# Reading a Binder Interface on a Helix-Turn-Helix Protein

The target is a helix-turn-helix protein from an unclassified Butyrivibrio; the sequence shown may be one domain of it.

Target sequence: MNSCAYSELYLHDAMSNLGELVEYLVEATPDIKPDDFFQMMIISGFAERFEKGDPMVVSGMSGTELHHRVLETCGFSDRTWPEPLIRFDTGVDYWCGYILAYYQWKKNISFARIFESLNYEKLAKLYNTGHTTSDDHALLLIENVSFSVASKTVTRIQAYRKLIGLSQKALADASGVNLRTLQQYEIRDKDINKASAEKVLSMARVLKCRPEDLMEK

Starting binder sequence: GIEELKRLTREDRAEFIKLLAEFRAAPPGDVDDPDTPKGKIFAQMLELVARFNDYDRRMREEAAR

Predicted structure:
């Protein structure tokens, strides 16, 4: 596990400000899709500054101010911006920005890399489960959705193994499943749906997921 | 003049929005590699951002006269 992206002193501001940004974005500028906004944040250079914990970007600007600066950089400098509406800081859009900032900080990866496999629709679908559990658990949900939707060629067992950072050998050793058998499950040379319950349960325990999460559909 | 710069901004903004849609639809790839579909579109969008910055600077200079 690499170190976090920047000082934890800025994390709360980064999370709340990105939550505010996404809530404002969806409510006040509905003509701009969240996924398009995130690409503008990347291309404008503000995403890189956010990722490095630039105090002016993660804390000095409010989320609403950051929204304006991103769009103005991307050709909307002649547009006027509505006043923010009453914030609830508990809705799906706020949560998406909030948890996205936490995910980026904790994993120390760029927004560009995150959005190679994640999009707003996938993230928003996690809200009902994710906002009622710990933020750390929500990060596992994000990684599960990213792998499970991104590829029909990537097996669920491989996705979950990579999610927690285990080698194939480490998973085999910890679960008691033969290494070659595990490798065959990962490339669909052997049907994991036909594995014994004992094997599936053992692998799920090591991978910290439900047994049904490993079954191919 | 200022009106011409505003026109160029609107025209390039329309192209930028079109490129965003194309970027979203393009196959996955390294945005920093201009030989990939996403990388080519990303480079075009970077050029437009540079133009927006230039237009904004020039408009500020004209307004200051």
């Amino acid at each position: 596990m690499n170190s976090c992206a920047y000082s934890e002193l800025y994390l709360h501001d980064a999370m709340s400000n990105l939550g505010e940004l996404v809530e404002y974005l969806v409510e006040a500028t509905p003509d701009i899709k969240p996924d398009d906004f995130f690409q503008m944040m990347i291309i404008s250079g503000f995403a890189e500054r956010f990722e490095k914990g630039d105090p002016m970007v993660v804390s000095g600007m409010s989320g609403t101010e950051l929204h304006h600066r991103v769009l103005e950089t991307c050709g909307f400098s002649d547009r006027t911006w509505p006043e923010p509406l009453i914030r609830f800081d508990t809705g799906v859009d706020y949560w998406c920005g909030y948890i996205l900032a936490y995910y980026q900080w904790k994993k120390n990866i760029s927004f560009a890399r995150i959005f190679e496999s994640l999009n707003y629709e996938k993230l928003a679908k996690l809200y009902n489960t994710g906002h009622t559990t710990s933020d750390d658990h929500a990060l596992l949900l994000i990684e599960n959705v990213s792998f499970s939707v991104a590829s029909k060629t990537v097996t669920r067992i491989q996705a979950y193994r990579k999610l927690i950072g285990l080698s194939q050998k480490a998973l085999a050793d910890a679960s008691g499943v033969n290494l070659r058998t595990l490798q065959q499950y990962e490339i669909r040379d052997k049907d994991i749906n036909k594995a014994s319950a004992e094997k599936v349960l053992s692998m799920a325990r090591v991978l910290k997921c439900r047994p049904e999460d490993l079954m191919e559909k | 003049g200022i009106e011409e710069l505003k026109r160029l901004t609107r025209e390039d903004r329309a192209e930028f929005i079109k490129l965003l849609a194309e970027f979203r639809a393009a196959p996955p790839g390294d945005v920093d590699d201009p030989d990939t579909p996403k990388g080519k579109i990303f480079a075009q969008m970077l050029e437009l951002v540079a133009r927006f910055n230039d237009y904004d600077r020039r408009m500020r200079e004209e307004a200051a006269r």

Every structure here is computed, and so is every effect on binding, judged from how a structure prediction model rates the interface; nothing has been measured.

## The end of helix 1 and the middle of helix 2

Start with glutamate in place of Ala25, near the end of the binder's first helix. Ala25 has no steady contact with the target. Is the binding of the binder to the target lower or higher after this edit?

Higher, by prediction, and plainly so; Glu25 is carried forward into the current lead. Yet Glu25 has no steady target contact either. The binder's pose shifts, but the contacts do not explain the gain. The edit swaps a small apolar side chain for a charged one, at a position that does not grip the target directly.

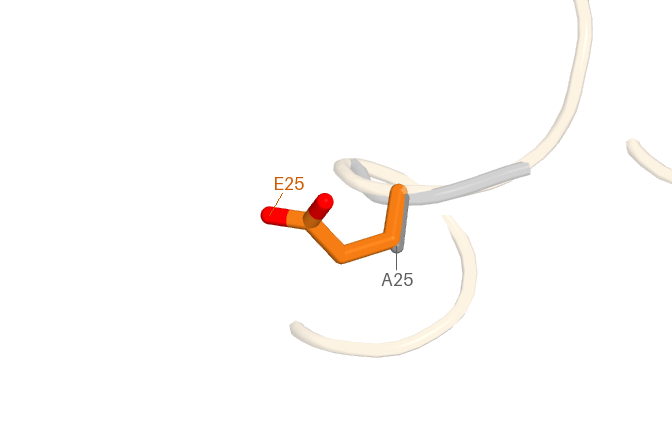
Glutamate (orange) in place of Ala25 (gray), with the old binder laid onto the new pose; no target residue is close enough to be drawn. Here and below, any dashes link polar atoms that lie close in one sampled model; some don't hold up in repeat predictions, and the text doesn't count them.

Now consider proline in place of Phe52, in the binder's second helix. The Phe52 ring rests against the target's Cys74 and Gly75. Does this edit reduce binding to the target?

Yes, it is predicted to reduce it, by a large margin, and the current lead keeps Phe52. The model no longer places the binder with confidence, so there are no new contacts to trust. Proline fits poorly within a helix and also removes the aromatic side chain, so either loss may contribute.

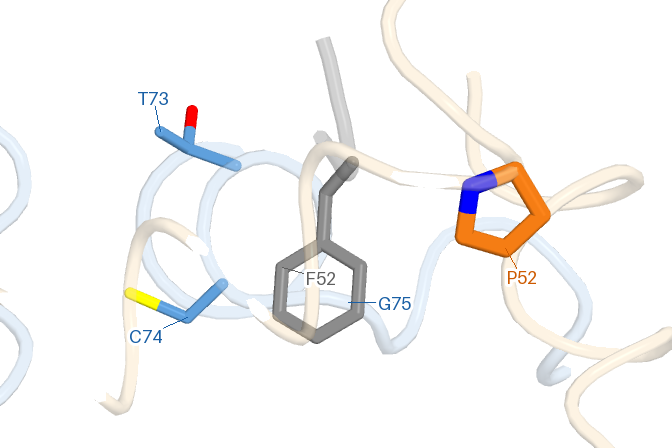
Proline in place of Phe52, laid onto the current lead's pose, with the target's Thr73, Cys74 and Gly75.

At the same position, try lysine in place of Phe52. The contacts at stake are again those with the target's Cys74 and Gly75. What does this edit do to binding?

It weakens predicted binding severely, and Phe52 stays. Again the model finds no placement it trusts. Lysine is compatible with a helix, so a helix-breaking residue is not the only kind that fails here. A likely reason is that a charged side chain is a poor substitute for an apolar one beside Cys74.

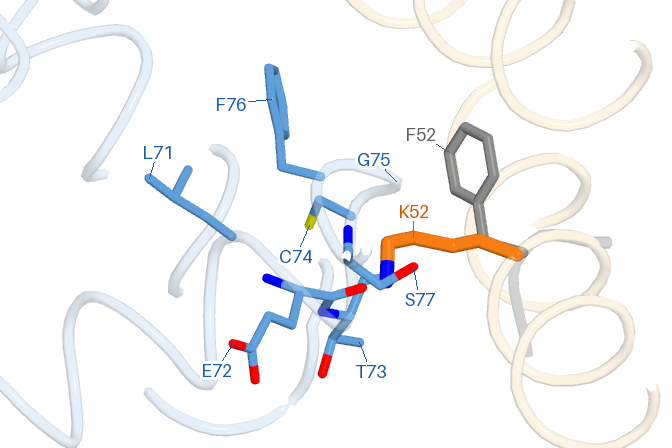
Lysine in place of Phe52, laid onto the current lead's pose, with nearby target residues including Cys74, Gly75 and Phe76.

## Around the target's Phe76 and Cys74

Next comes valine in place of Ile17, in the binder's first helix. Ile17 packs against the target's Phe76. Characterise the effect of this edit on binding to the target.

Neutral: predicted binding is essentially unaltered, and the current lead keeps Ile17. Val17 only grazes Phe76. Valine is slightly smaller but just as apolar, which suggests that this position tolerates a modest loss of packing.

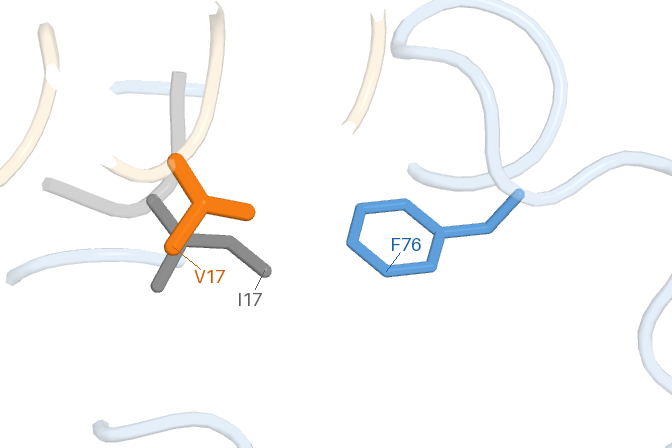
Valine in place of Ile17, beside the target's Phe76.

Return to helix 2, with leucine in place of Phe52. Leucine keeps the apolar character but not the ring that lies against the target's Cys74 and Gly75. With this edit, is binding to the target tightened or loosened?

Loosened, by the look of the prediction, and greatly; Phe52 remains in the current lead. The binder's placement is once more uncertain, so no replacement contacts can be read. Apolar character alone seems not to be enough at this position, though the contacts do not show what leucine lacks.

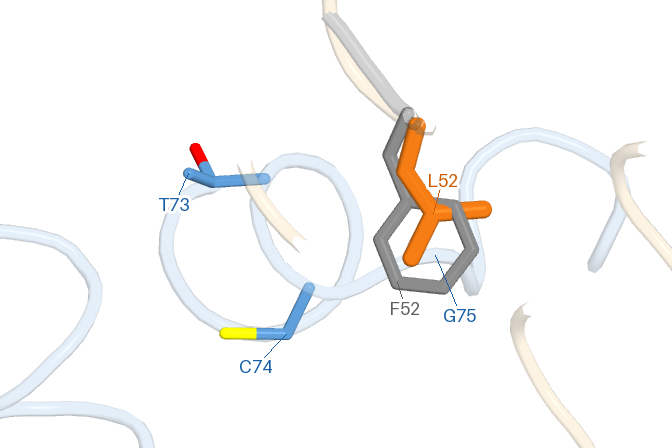
Leucine in place of Phe52, laid onto the current lead's pose, with the target's Thr73, Cys74 and Gly75.

## Helix 1 against the target's Lys33 to Met40

Here the edit is leucine in place of Arg24, in the binder's first helix. Arg24 forms a salt bridge with the target's Asp36, while also sitting near the like-charged Lys33 of the target. Is the binding of the binder to the target lower or higher after this edit?

Much lower, the model predicts, and Arg24 is retained. No confident placement survives from which to read Leu24's contacts. The likely cost is the charge pairing: leucine cannot form a salt bridge with Asp36. Relief from the nearby Lys33 does not appear to compensate.

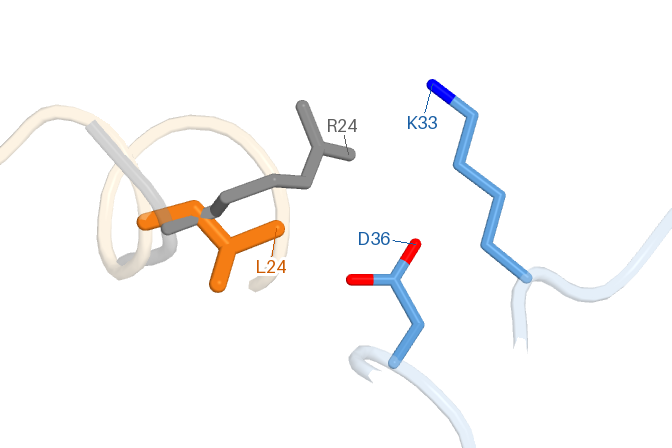
Leucine in place of Arg24, laid onto the current lead's pose, with the target's Lys33 and Asp36.

Two edits come together next, both in helix 1: lysine in place of Arg10 and methionine in place of Leu20. Arg10 makes only marginal contact with the target's Asp78, while Leu20 packs on the target's Met40. Does this pair reduce binding to the target?

Yes, predicted binding falls, and neither edit is kept. Lys10 still brushes Asp78 and Met20 still packs on Met40, although the pose shifts. Both swaps are conservative, one preserving positive charge and the other apolar character. The contacts do not explain the loss, nor can it be assigned to either edit.

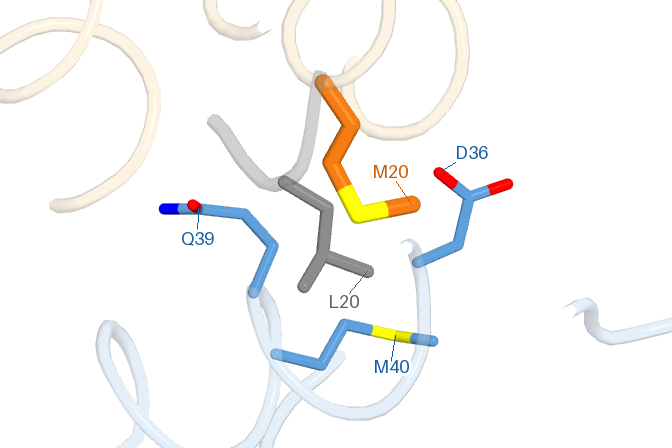
Methionine in place of Leu20, with the target's Asp36, Gln39 and Met40.

Another pair spans both helices: aspartate in place of Phe23 and tyrosine in place of Val49. Phe23 lies on the target's Gln39, and Val49 packs against the target's Ile43. What does this variant do to binding?

It weakens it drastically, according to the prediction, so Phe23 and Val49 both stay. The model has no dependable placement for the variant. Aspartate brings charge where there was an aromatic ring, and tyrosine brings bulk where there was a small apolar side chain. Either could be harmful; this variant cannot separate them.

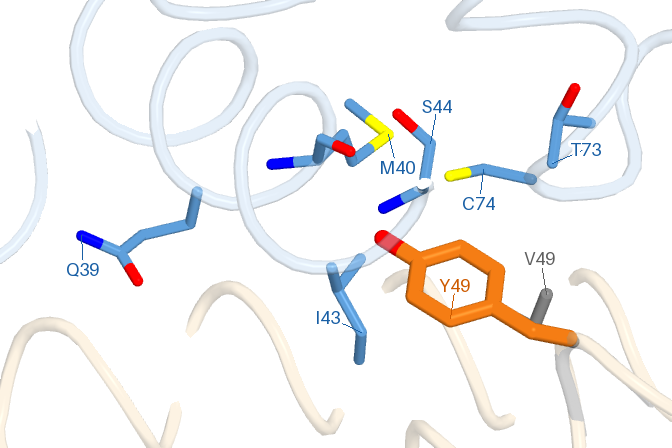
Tyrosine in place of Val49, laid onto the current lead's pose, with target residues including Gln39, Met40 and Ile43.

## Helix 2 from the target's Ile43 to Ser77

Two positions in helix 2 change at once: lysine replaces Leu46 and glutamine replaces Asp56. Leu46 packs on the target's Ile43, and Asp56 hydrogen-bonds to the target's Ser77. Characterise the effect of this pair on binding to the target.

Favourable: binding is predicted to improve plainly, and both edits join the current lead. Lys46 now barely meets Ile43. The side chain of Gln56 hydrogen-bonds to the backbone of the target's Glu72 and packs on Ser77. Glutamine's neutral, polar side chain suits such contacts, but the gain belongs to the pair, and the share of each edit is unknown.

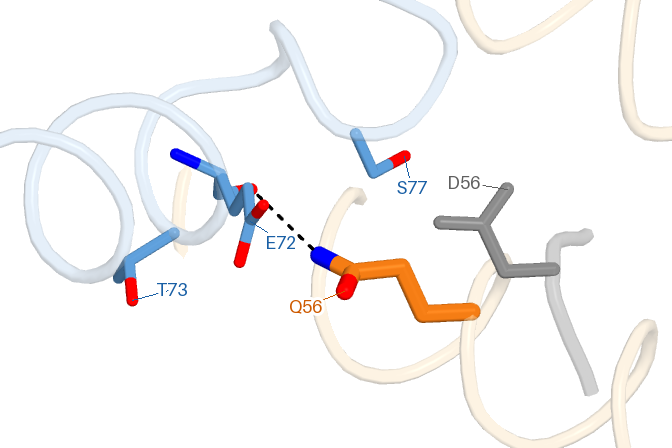
Glutamine in place of Asp56, with the target's Glu72, Thr73 and Ser77.

The next pair is glutamine in place of Asp32, in the binder's loop, and threonine in place of Phe52. Asp32 has no steady target contact; Phe52 still packs on the target's Cys74 and Gly75. With these edits, is binding to the target tightened or loosened?

Loosened, and heavily, by the model's estimate; neither edit is adopted. The placement loses its confidence, leaving no new contacts to interpret. Threonine is smaller and more polar than phenylalanine, a plausible liability beside Cys74, but the loop edit came along with it and its share remains open.

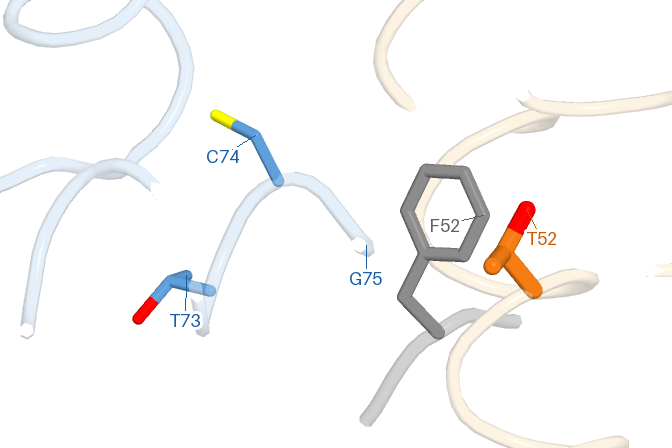
Threonine in place of Phe52, with the target's Thr73, Cys74 and Gly75.

One helical turn's neighbourhood away from Gln56 sits Asn53, which only skims the target's Thr73. Put glutamine in its place. Is the binding of the binder to the target lower or higher after this edit?

Neither; predicted binding is essentially the same, and Asn53 stays. Gln53 also just skims Thr73. The pose shifts, bringing Val49 onto the target's Ile43 and Arg24 near the like-charged Lys33. Since asparagine and glutamine are both neutral and polar, a small effect at so light a contact is unsurprising.

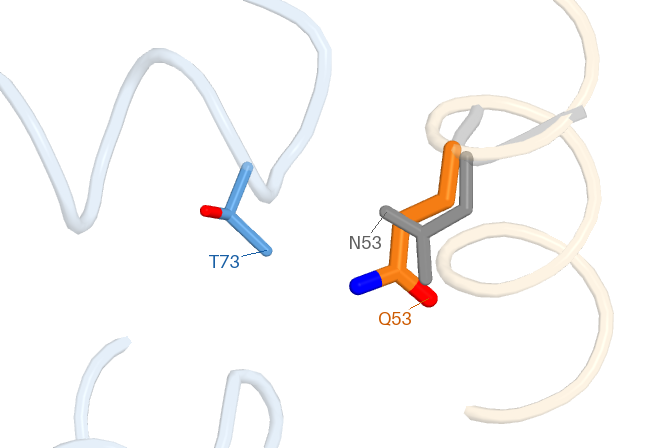
Glutamine in place of Asn53, with the old binder laid onto the new pose, near the target's Thr73.

## Around the target's Cys74, Gly75 and Ser77

Near the start of helix 1, alanine takes the place of Thr9, which has only a slight contact with the target's Gly75. Does this edit reduce binding to the target?

Yes, the model predicts a plain reduction, and Thr9 is kept. Ala9 has no steady target contact. As the pose shifts, Val49 gains packing on the target's Ile43, but Gln56 loses its packing on Ser77. Alanine is smaller and lacks threonine's polar group, so the lost contacts may matter, though they look minor for the size of the drop.

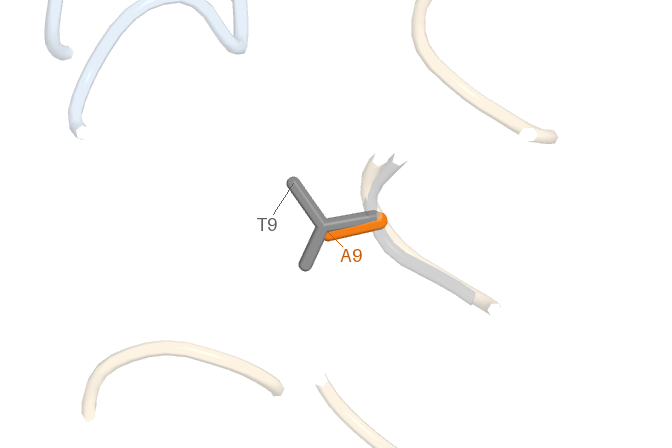
Alanine in place of Thr9, with the old binder laid onto the new pose; no target residue is close enough to be drawn.

Another pair joins loop and helix: asparagine in place of Asp32 and arginine in place of Phe52. As before, Asp32 lacks a steady target contact, and Phe52 packs on the target's Cys74 and Gly75. What does this variant do to binding?

It weakens predicted binding by a large margin, and the current lead is unchanged. The binder again has no reliable placement. Arginine is long but charged, so reach alone probably cannot replace an apolar surface at this position. The loop edit's part cannot be isolated.

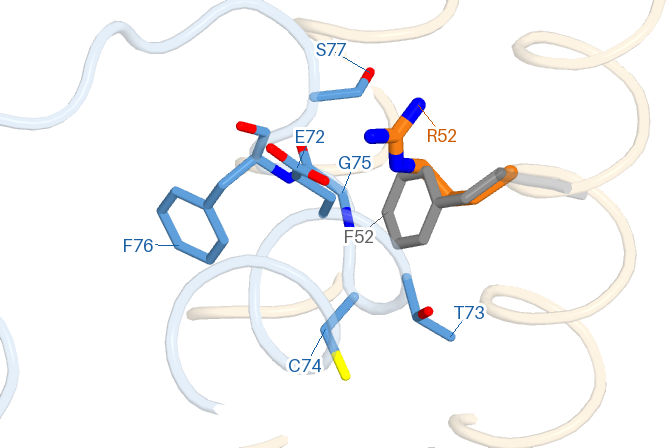
Arginine in place of Phe52, laid onto the current lead's pose, with target residues including Cys74, Gly75 and Phe76.

Methionine in place of Phe52 offers a long, apolar side chain without a ring. Phe52's contacts are still the target's Cys74 and Gly75. Characterise the effect of this edit on binding to the target.

Neutral: predicted binding is about the same, so Phe52 is retained. Met52 packs on Gly75 but not Cys74. The pose shifts: Leu20 gains packing on the target's Asp36, and Arg24 on Lys33 and Asp36, while Gln56 loses its contacts with Glu72 and Ser77. These gains may offset the losses. An aromatic ring is therefore not strictly required, though why methionine succeeds where leucine fails remains unexplained.

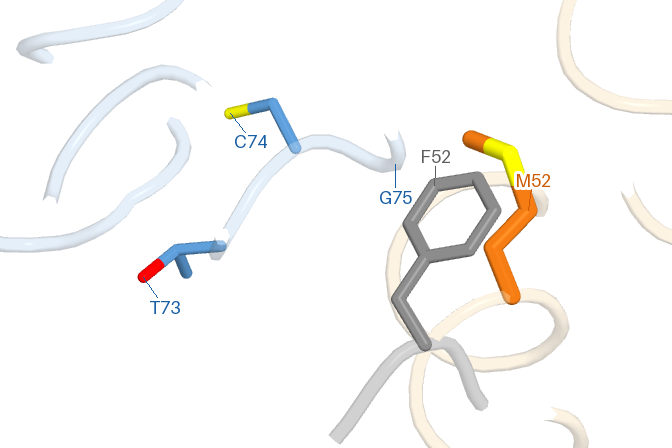
Methionine in place of Phe52, with the target's Thr73, Cys74 and Gly75.

## Helix 2 beside the target's Gln39 and Ile43

Finally for this face of helix 2, glutamine replaces Met45, which packs on the target's Ile43. With this edit, is binding to the target tightened or loosened?

Tightened, by the look of the prediction, and plainly; Gln45 enters the current lead. It keeps the packing on Ile43 and adds a hydrogen bond to the target's Gln39. Elsewhere, Leu20 gains packing on Asp36 and Gln39, and Arg24 on Lys33. A likely reason is that glutamine can pair with a polar neighbour while its carbon chain still covers Ile43.

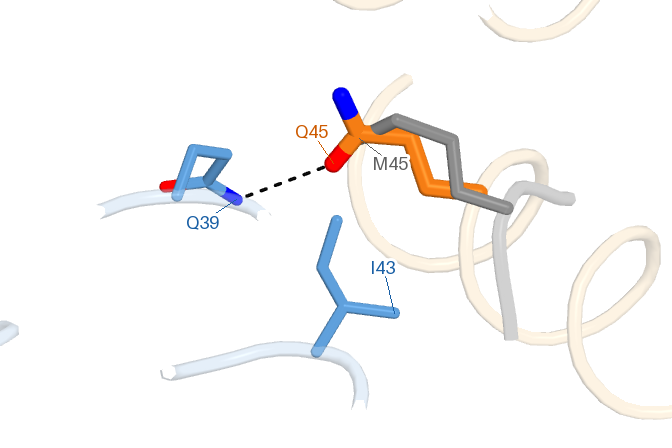
Glutamine in place of Met45, with the target's Gln39 and Ile43.

## The overall best design

The last variant is the best overall. It carries Glu25, Gln45, Lys46 and Gln56, and its predicted binding is far better than that of the starting design, with a confidently modelled interface.

Final binder sequence: GIEELKRLTREDRAEFIKLLAEFREAPPGDVDDPDTPKGKIFAQQKELVARFNDYQRRMREEAAR

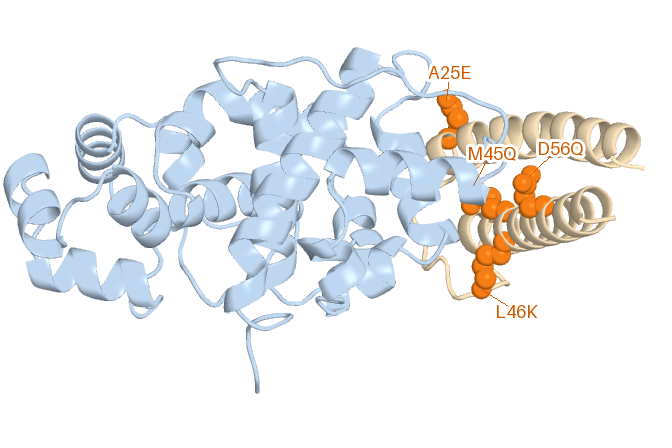
The whole final complex, with the target pale blue, the binder pale orange and the side chains that differ from the start shown as orange spheres.

## What this target wants from a binder

The predictions favor an apolar core with polar and charged contacts around it. In the final model, the binder's Phe16 packs on the target's Met40, Ile43 and Cys74, while Phe42 covers Ile42 and Ile43. Neither was varied, so their importance is inferred from contacts alone.

Position 52 is the most thoroughly probed. Phenylalanine works and methionine holds level; proline, lysine and leucine are each predicted to do great harm. Threonine and arginine also fail, though alongside loop edits. The advice is to keep phenylalanine, and not to assume that any apolar residue will do.

Position 24 favors a positive charge opposite the target's Asp36; apolar leucine is a poor choice. Arg13 makes a similar salt bridge with Asp78, but it is untested. At position 45, glutamine serves both Gln39 and Ile43. Glutamine at 56 and lysine at 46 are favored as a pair, without separate credit.

Position 17 accepts isoleucine or valine, and position 53 accepts asparagine or glutamine. Keeping Thr9 is favored over alanine, and Glu25 over alanine, although contacts explain neither preference well. It is prudent to keep Leu20, Phe23 and Val49, while remembering that their replacements were tried only in pairs. Above all, avoid placing charge against the apolar patch around Cys74, or removing the charge that faces Asp36.